Designing a minibinder against a HigA family antidote protein

The target was a bacterial addiction module antidote protein of the HigA family.

Target sequence: MNNNRLPNIHPGEILKLDFLEPLNITAYRLSKDIGVTQTRISEILSGKRSITADTALRLSHYFGNTAQFWLNLQTQYDLRQALEENSEVYNQISKFLSDDVA

Starting minibinder: SEEERKRVKELMKLMKQIFPVLDEKSPNESEEERKKRKEKLEKLAAEFKEKIAKLKNKKPFKNFYRYVLEQIENQ

Predicted complex (target, then binder):
């Protein structure tokens, strides 16, 4: 069931390891170039802060990818994290359709 | 090195080619269209893996590669 096959990857880790480090871009340069504070960038890279739609758009314009890529990574991370931490809470919620047909 | 930097740039360019293919999924796509899109992703992923293997430091790009493989398997 839960055997740690797929670690939950924060989108900040992908930004750090798959974009910034290979291109030799510092967090400072990124923050300056996309107009986001260095503190906010550092928090994203360390996994303490989510990528918002605004940040996703800024990153996509800077790197030439899609905002949807960043937002999908964040959504996938948030869902997996919530399930890992509280799956019983969600599984106990009764489905509306099973008790209320209309 | 200069050669390593060129290979990193090639990988970034390939990533840019992969992004739109990941986003092309349509709720009304035919089974044949889905197979062609999956095959396109598999080809790009194989090329990406091959280019990663040529890097001196292989640690970068493995997270993105794993993400792409997961998306292919979820097709």
């Amino acid at each position: 069931m839960n055997n740690n096959r797929l670690p939950n990857i924060h989108p900040g880790e992908i930004l750090k390891l798959d974009f910034l480090e290979p291109l030799n871009i510092t967090a400072y340069r990124l923050s300056k170039d996309i107009g986001v504070t260095q503190t906010r960038i550092s928090e994203i890279l360390s996994g303490k802060r989510s990528i918002t739609a605004d940040t996703a758009l800024r990153l996509s314009h800077y790197f030439g990818n899609t905002a949807q890529f960043w937002l999908n990574l964040q959504t996938q991370y948030d869902l997996r994290q919530a399930l890992e931490e509280n799956s019983e809470v969600y599984n106990q919620i009764s489905k509306f359709l099973s008790d209320d047909v209309a | 090195s200069e050669e390593e930097r060129k290979r990193v740039k090639e990988l970034m360019k390939l990533m840019k080619q992969i992004f739109p293919v990941l986003d092309e999924k349509s709720p009304n796509e035919s089974e044949e269209e889905r197979k062609k899109r999956k095959e396109k992703l598999e080809k790009l992923a194989a090329e990406f893996k091959e280019k990663i293997a040529k890097l001196k430091n292989k640690k970068p790009f493995k997270n993105f590669y794993r993400y792409v493989l997961e998306q292919i398997e979820n097709q």

All structures here were computer models, and the effects on binding were predicted from them, not measured.

The first variant made the edit M12F in helix 1 of the binder, and predicted affinity was higher. The methionine had rested against the target's F19 and L23. The phenylalanine kept those partners and also reached the target's P22, so the broader ring probably covered this hydrophobic patch more fully. Elsewhere, the binder's P60 met the target's L17, while its R66 left the target's I9. This variant became the running best.

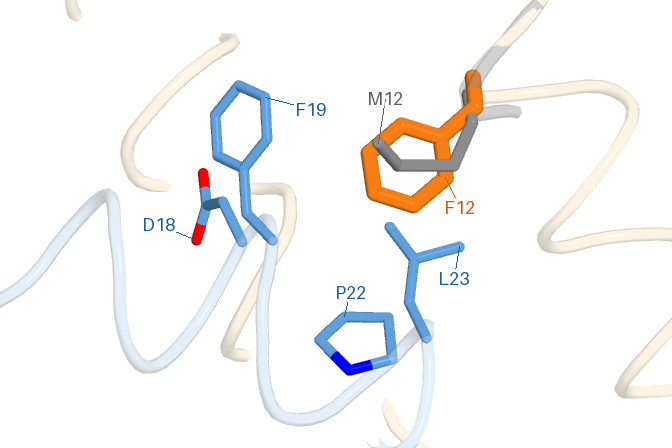
M12F, with the old side chain in gray, the new one in orange, and the target's D18, F19, P22 and L23 in blue. The close-ups each come from a single predicted structure, whose polar contacts are dashed; the description keeps to bonds found in a majority of the models.

Next came F12V together with N63S and F64G in helix 3. Predicted affinity was far lower, and the edits were dropped. No reliable bound arrangement emerged, so only the old contacts offered clues: F12 had covered the hydrophobic patch, N63 had touched the target's I9, and F64 had leaned on the target's F69. Stripping away both aromatic rings plausibly removed too much nonpolar surface, though no single edit could be blamed.

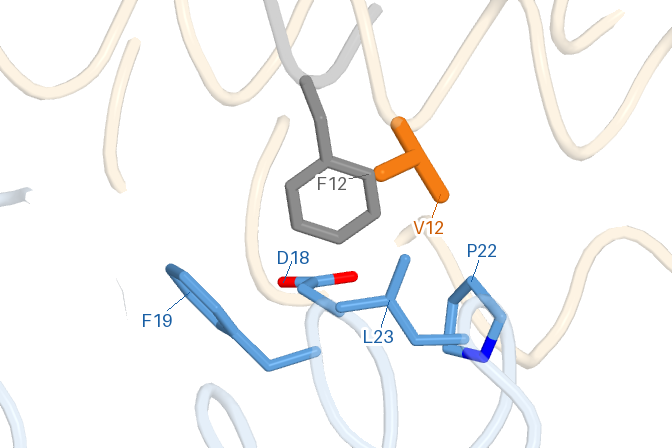
F12V beside the target's D18, F19, P22 and L23.

With V8E, in helix 1, predicted affinity was lower than for the running best. The valine had sat against the target's P22, whereas the glutamate variant could not be placed on the target with confidence. A proline ring offers a charged group nothing to pair with, but without a dependable structure the cause stayed uncertain. Valine remained.

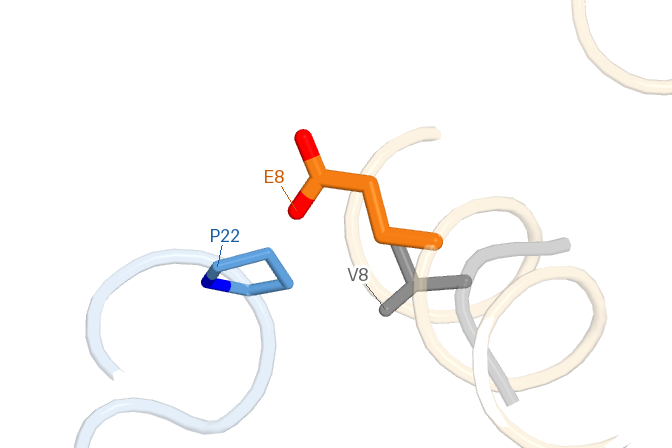
V8E and the target's P22.

Pairing F19I in helix 1 with E70W in helix 3 gave higher predicted affinity. The isoleucine stayed against the target's N65 and F69 but no longer reached the target's own F19. At position 70, glutamate had formed a hydrogen bond with the target's Q76 and a salt bridge with its R80. Tryptophan gave these up, kept contact with the target's L6 and lay against Q76.

New hydrogen bonds also joined the binder's K16 to the backbone of the target's F63, and the backbone of the binder's F61 and N63 to the target's D18. The binder may have settled into a better fit overall, although the two edits' shares could not be separated. Both were carried forward.

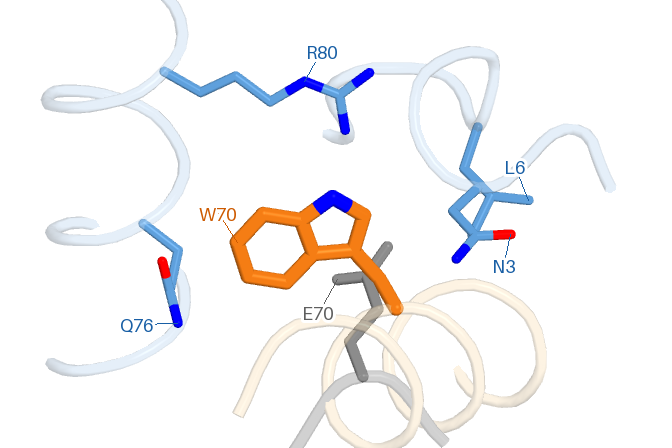
E70W among the target's N3, L6, Q76 and R80.

In the loop before helix 3, P60H made predicted affinity far higher. Proline had simply touched the target's P22. Histidine preserved that contact, lay against the target's E21 and formed a hydrogen bond with it, which a proline side chain cannot do. Next door, the binder's K59 gained a salt bridge to E21, and its F61 settled against the target's D18. Engaging this acidic stretch apparently outweighed the loss of the K16 hydrogen bond and of F12's contact with P22. The variant took over as the running best.

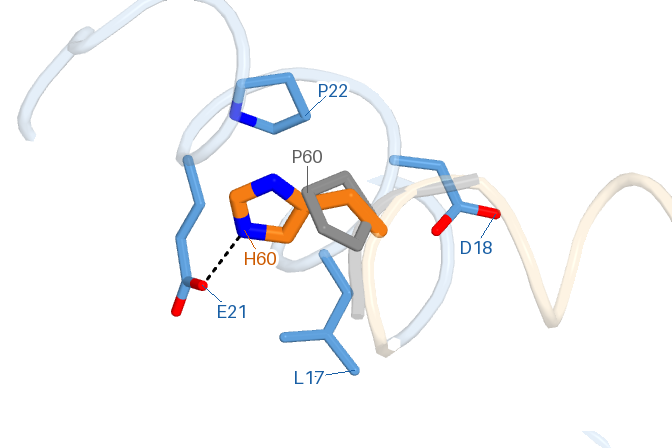
P60H with the target's L17, D18, E21 and P22.

The following variant combined F61K in the loop with F64W and Q71F in helix 3, and its predicted affinity was much lower. In the running best, F61 had rested on the target's D18 and P22, F64 had met its F69, and Q71 had made a hydrogen bond to its Q76. Modelling gave no trustworthy complex afterward. The loss of a ring at 61, crowding at 64 or the missing polar group at 71 could each have contributed. None of the edits was kept.

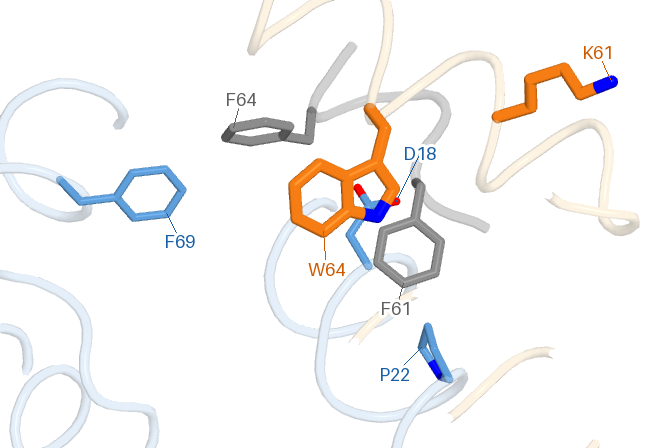
F64W and F61K near the target's D18, P22 and F69.

Predicted affinity was lower with H60Q. Glutamine still touched the target's P22 but made no hydrogen bond to E21, and the binder's K59 lost both its salt bridge to E21 and its contact with the target's L17. Glutamine can donate hydrogen bonds, so the trouble probably lay in where its flexible side chain put the donor. Histidine stayed.

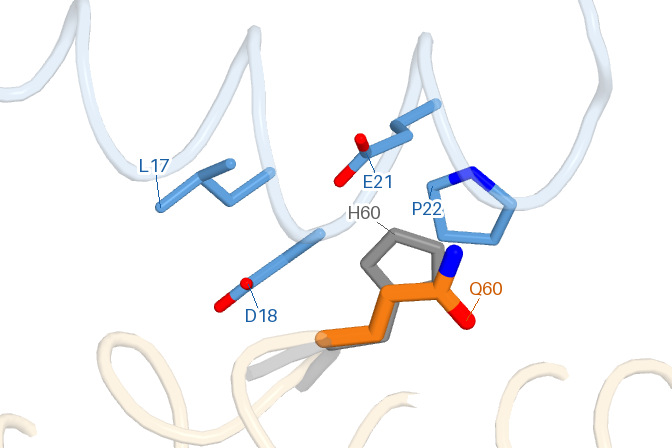
H60Q alongside the target's L17, D18, E21 and P22.

F61H, K62L and F64M were then made together, giving far lower predicted affinity. H61 remained on the target's P22 and made a hydrogen bond to the backbone of its D18, but lacked the phenylalanine's packing against D18 and the bond from the binder's own backbone. Position 62 only grazed D18 before and after, while M64 retained the contacts of F64. The binder's R66 also lost the target's P7. A more polar ring at 61 was a plausible cause, though it was not tested alone, and the running best stood.

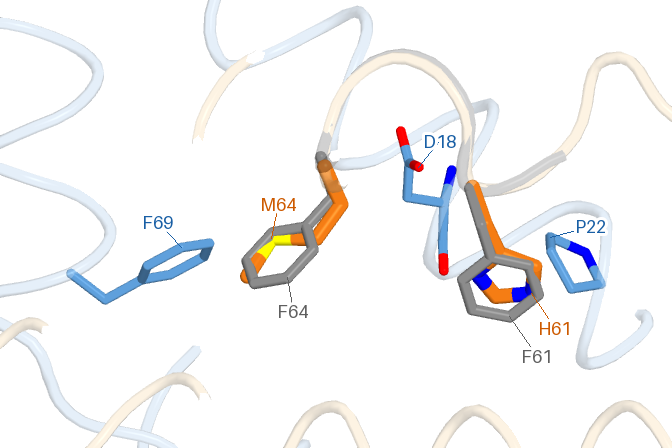
F61H and F64M with the target's D18, P22 and F69.

When V8E was combined with Q71R, predicted affinity was about the same as for the running best. This time the glutamate lay against the target's P22, as valine had, so a charge could be accommodated there in some settings. Arginine exchanged the hydrogen bond to the target's Q76 for a glancing contact with its N72. The K59 salt bridge and the hydrogen bonds of the binder's N63 disappeared, while its M15, K16 and I19 gained contacts, perhaps in compensation. Neither edit was adopted.

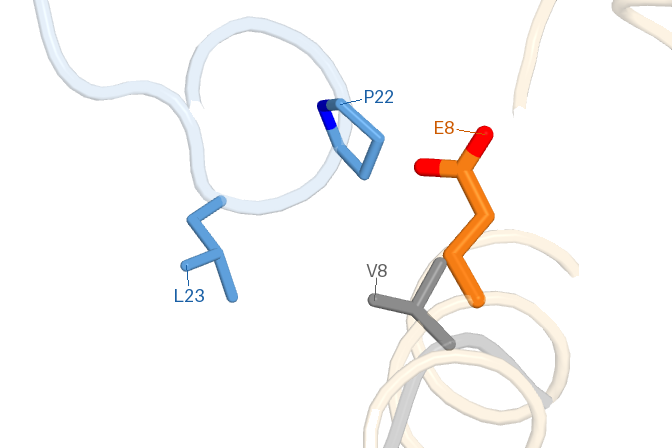
V8E next to the target's P22 and L23.

A set of helix 3 edits, K62D, R66N and W70T, led to lower predicted affinity. R66 had stretched across the target's P7 and I9, whereas the shorter asparagine touched its L6 instead. Threonine still met L6 and made a hydrogen bond to the target's Q76, but offered much less surface than tryptophan. D62 hardly reached the target, and the binder's N63 lost its hydrogen bonds to the target's E13 and D18. Thinner coverage of the target's N-terminal loop may have been the cost. The set was discarded.

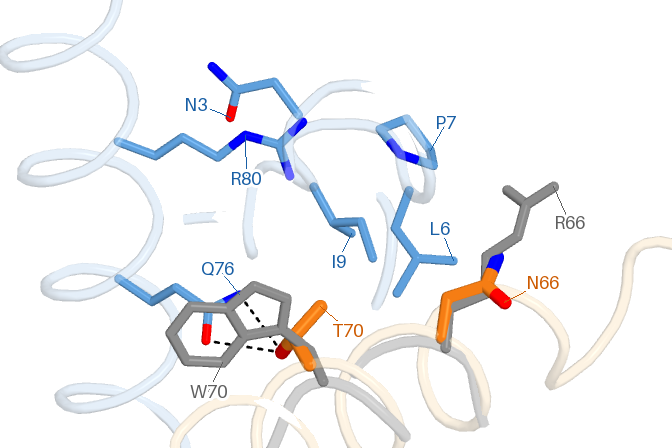
W70T and R66N among the target's L6, P7, I9, Q76 and R80.

Back in helix 1, I19L produced lower predicted affinity. Both side chains lay against the target's F69, so the contacts did not explain the difference. The two isomers branch at different carbons, and shape may have mattered. Isoleucine was retained.

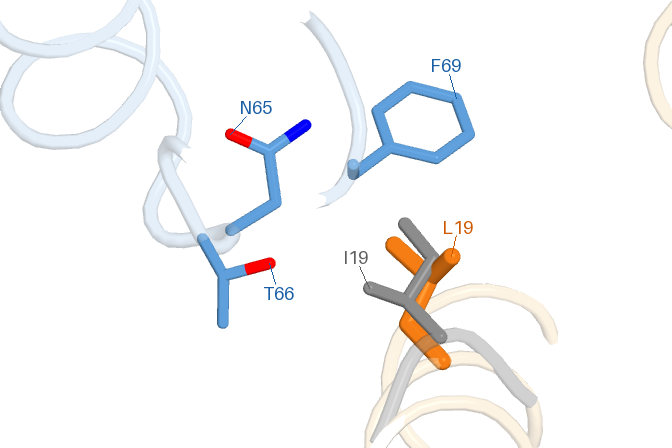
I19L beside the target's N65, T66 and F69.

F64M on its own left predicted affinity essentially unchanged. Methionine reached the target's F69 and preserved the backbone hydrogen bond to its D18, although the neighbouring backbone bond from the binder's N63 was lost. A flexible hydrophobic chain could apparently stand in for the ring. That pointed to F61H, K62L or the combination as the source of the earlier large drop. The running best kept F64.

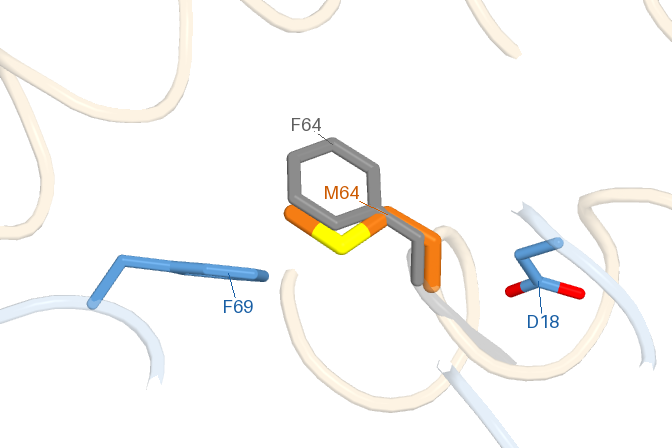
F64M with the target's D18 and F69.

For H60N, predicted affinity was level with the running best. Asparagine maintained the hydrogen bond to the target's E21 and the contact with its P22, and added a hydrogen bond to the backbone of its L17. Histidine and asparagine both bonded to E21, while proline and glutamine did not, which suggested that this bond mattered more than having a ring. With no clear gain, H60 remained.

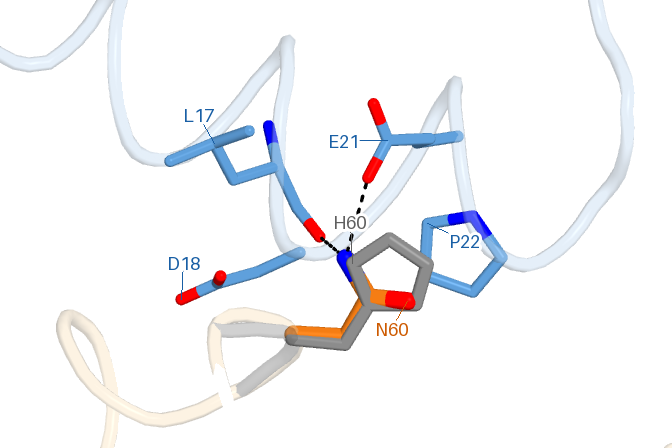
H60N near the target's L17, D18, E21 and P22.

H60N appeared again with V8I and W70E, and predicted affinity hardly moved. The asparagine made the same contacts as before, and isoleucine took valine's place on the target's P22. Glutamate at 70 gave up tryptophan's packing on the target's L6 and Q76 but restored the hydrogen bond to Q76 and the salt bridge with R80. This part of the target seemed to accept either polar pairing or a broad ring, a reason not to credit the earlier gain to E70W alone. The running best was unchanged.

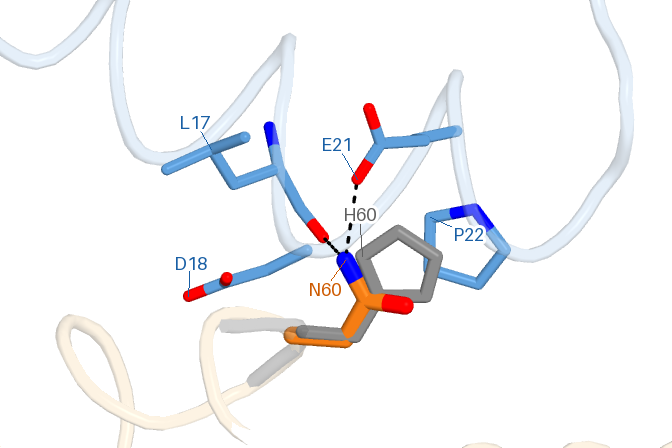
H60N in the combined variant, with the target's L17, D18, E21 and P22.

The single edit F64K sent predicted affinity far lower. Phenylalanine had rested on the target's F69, and with lysine no convincing complex was found. Since the similarly flexible methionine had been tolerated, the likely problem was burying a charge in a hydrophobic site, where it would have to shed its surrounding water. The edit was rejected.

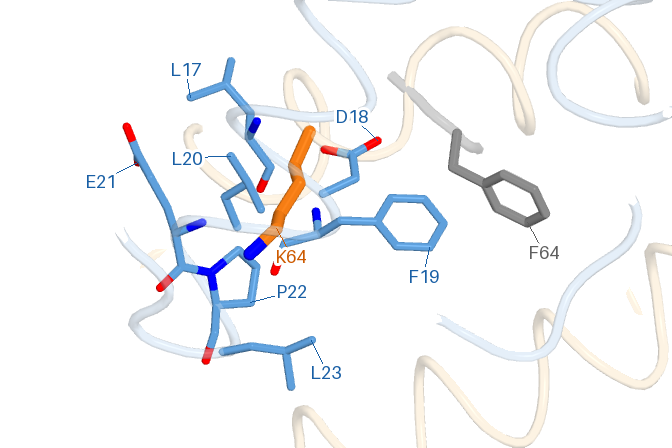
F64K laid onto the earlier design's pose, with the target's residues L17 through L23.

After F12Y, predicted affinity stayed about where it had been. Tyrosine held the same contacts with the target's F19 and L23 and added a hydrogen bond to the backbone of its F63. The binder's K16, I19 and F64 also gained contacts. A hydroxyl must give up bonds to water as it enters an interface, which may be why the additions brought no net benefit. F12 was kept.

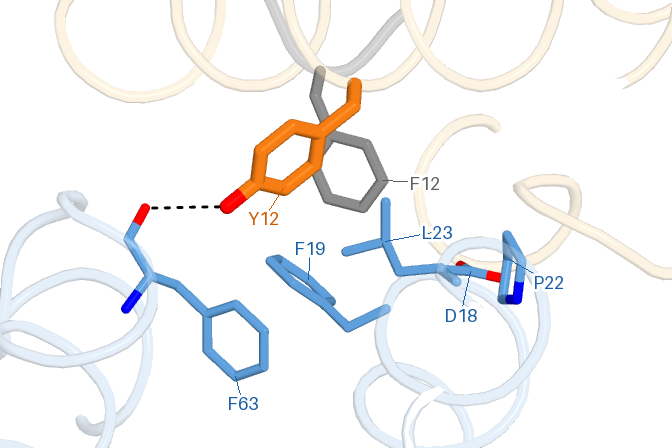
F12Y among the target's F19, P22, L23 and F63.

Together, K62Q, N63G and R66I in helix 3 yielded higher predicted affinity. Position 62 still only brushed the target's D18. Glycine gave up asparagine's contacts with the target's I9, E13 and I14, yet kept the backbone hydrogen bond to D18, which needs no side chain. Isoleucine covered the target's P7 and I9 as arginine had, without bringing a charge to those nonpolar residues.

Farther along, the binder's L69 reached the target's L6, and W70 formed a hydrogen bond to the backbone of its P7. The helix may have fitted more snugly against the target's N-terminal loop, though no edit could be singled out. All three entered the running best.

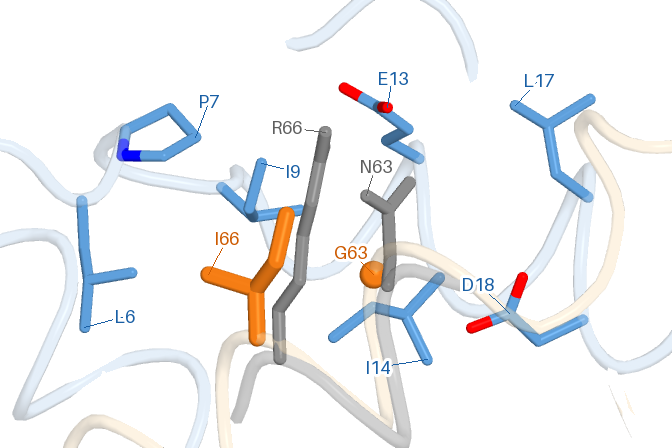
N63G and R66I with the target's P7, I9, E13, I14 and D18.

I19M in helix 1 with L69V in helix 3 made no appreciable difference to predicted affinity. Methionine kept the contact with the target's F69 and added its N65, while valine touched the target's L6 as leucine had. W70 lost its hydrogen bond to the target's P7. These small shifts may have cancelled, and neither edit was carried forward.

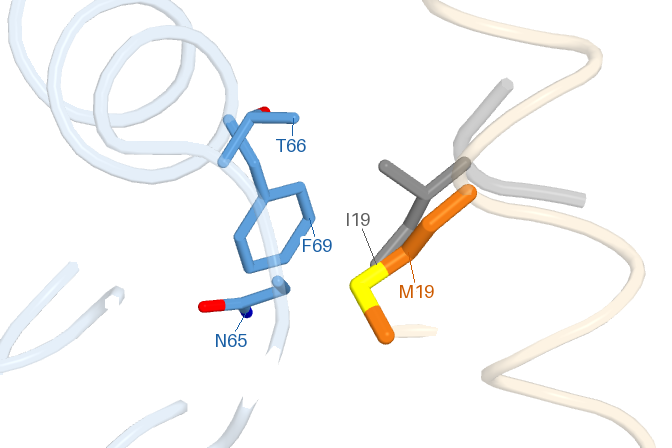
I19M beside the target's N65, T66 and F69.

The best design overall thus carried M12F, F19I, P60H, K62Q, N63G, R66I and E70W. Its predicted affinity was far higher than that of the starting design, and its interface was modelled with confidence.

Final minibinder: SEEERKRVKELFKLMKQIIPVLDEKSPNESEEERKKRKEKLEKLAAEFKEKIAKLKNKKHFQGFYIYVLWQIENQ

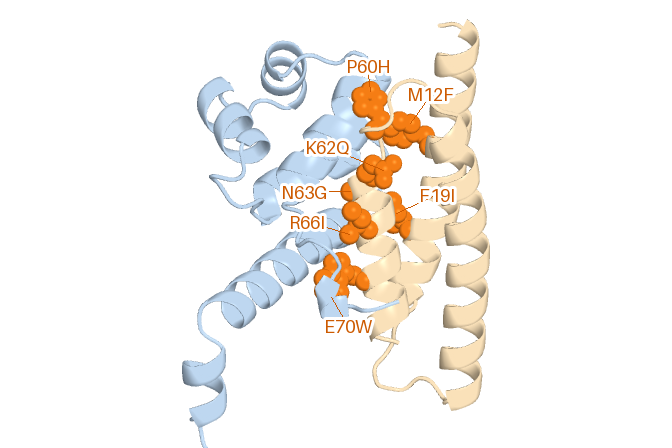
The whole final complex, with the target in pale blue, the binder in pale orange, and the side chains that differ from the start as orange spheres.

Taken together, the predictions favored a hydrophobic face on binder helix 1. That meant an aromatic ring at 12 against the target's F19 and L23, a small nonpolar residue at 8 against its P22, and isoleucine at 19 against its F69, with methionine tolerated there in a paired edit. In the binder's loop, they favored histidine or asparagine at 60 to bond with the target's E21, flanked by K59 for a salt bridge and F61 over the target's D18 and P22. The binder's backbone at 61, 63 and 64 supplied hydrogen bonds to D18.

On helix 3, the predictions favored phenylalanine or methionine at 64 against the target's F69, and glycine at 63 with isoleucine at 66, tested alongside Q62, near the target's N-terminal loop. Position 70 appeared to accept tryptophan or glutamate. The clearest thing to avoid was lysine at 64, along with proline or glutamine at 60, leucine at 19 and, less consistently, glutamate at 8. Combinations that removed the rings at both 12 and 64, or put a polar residue at 61, were also predicted to bind far more weakly.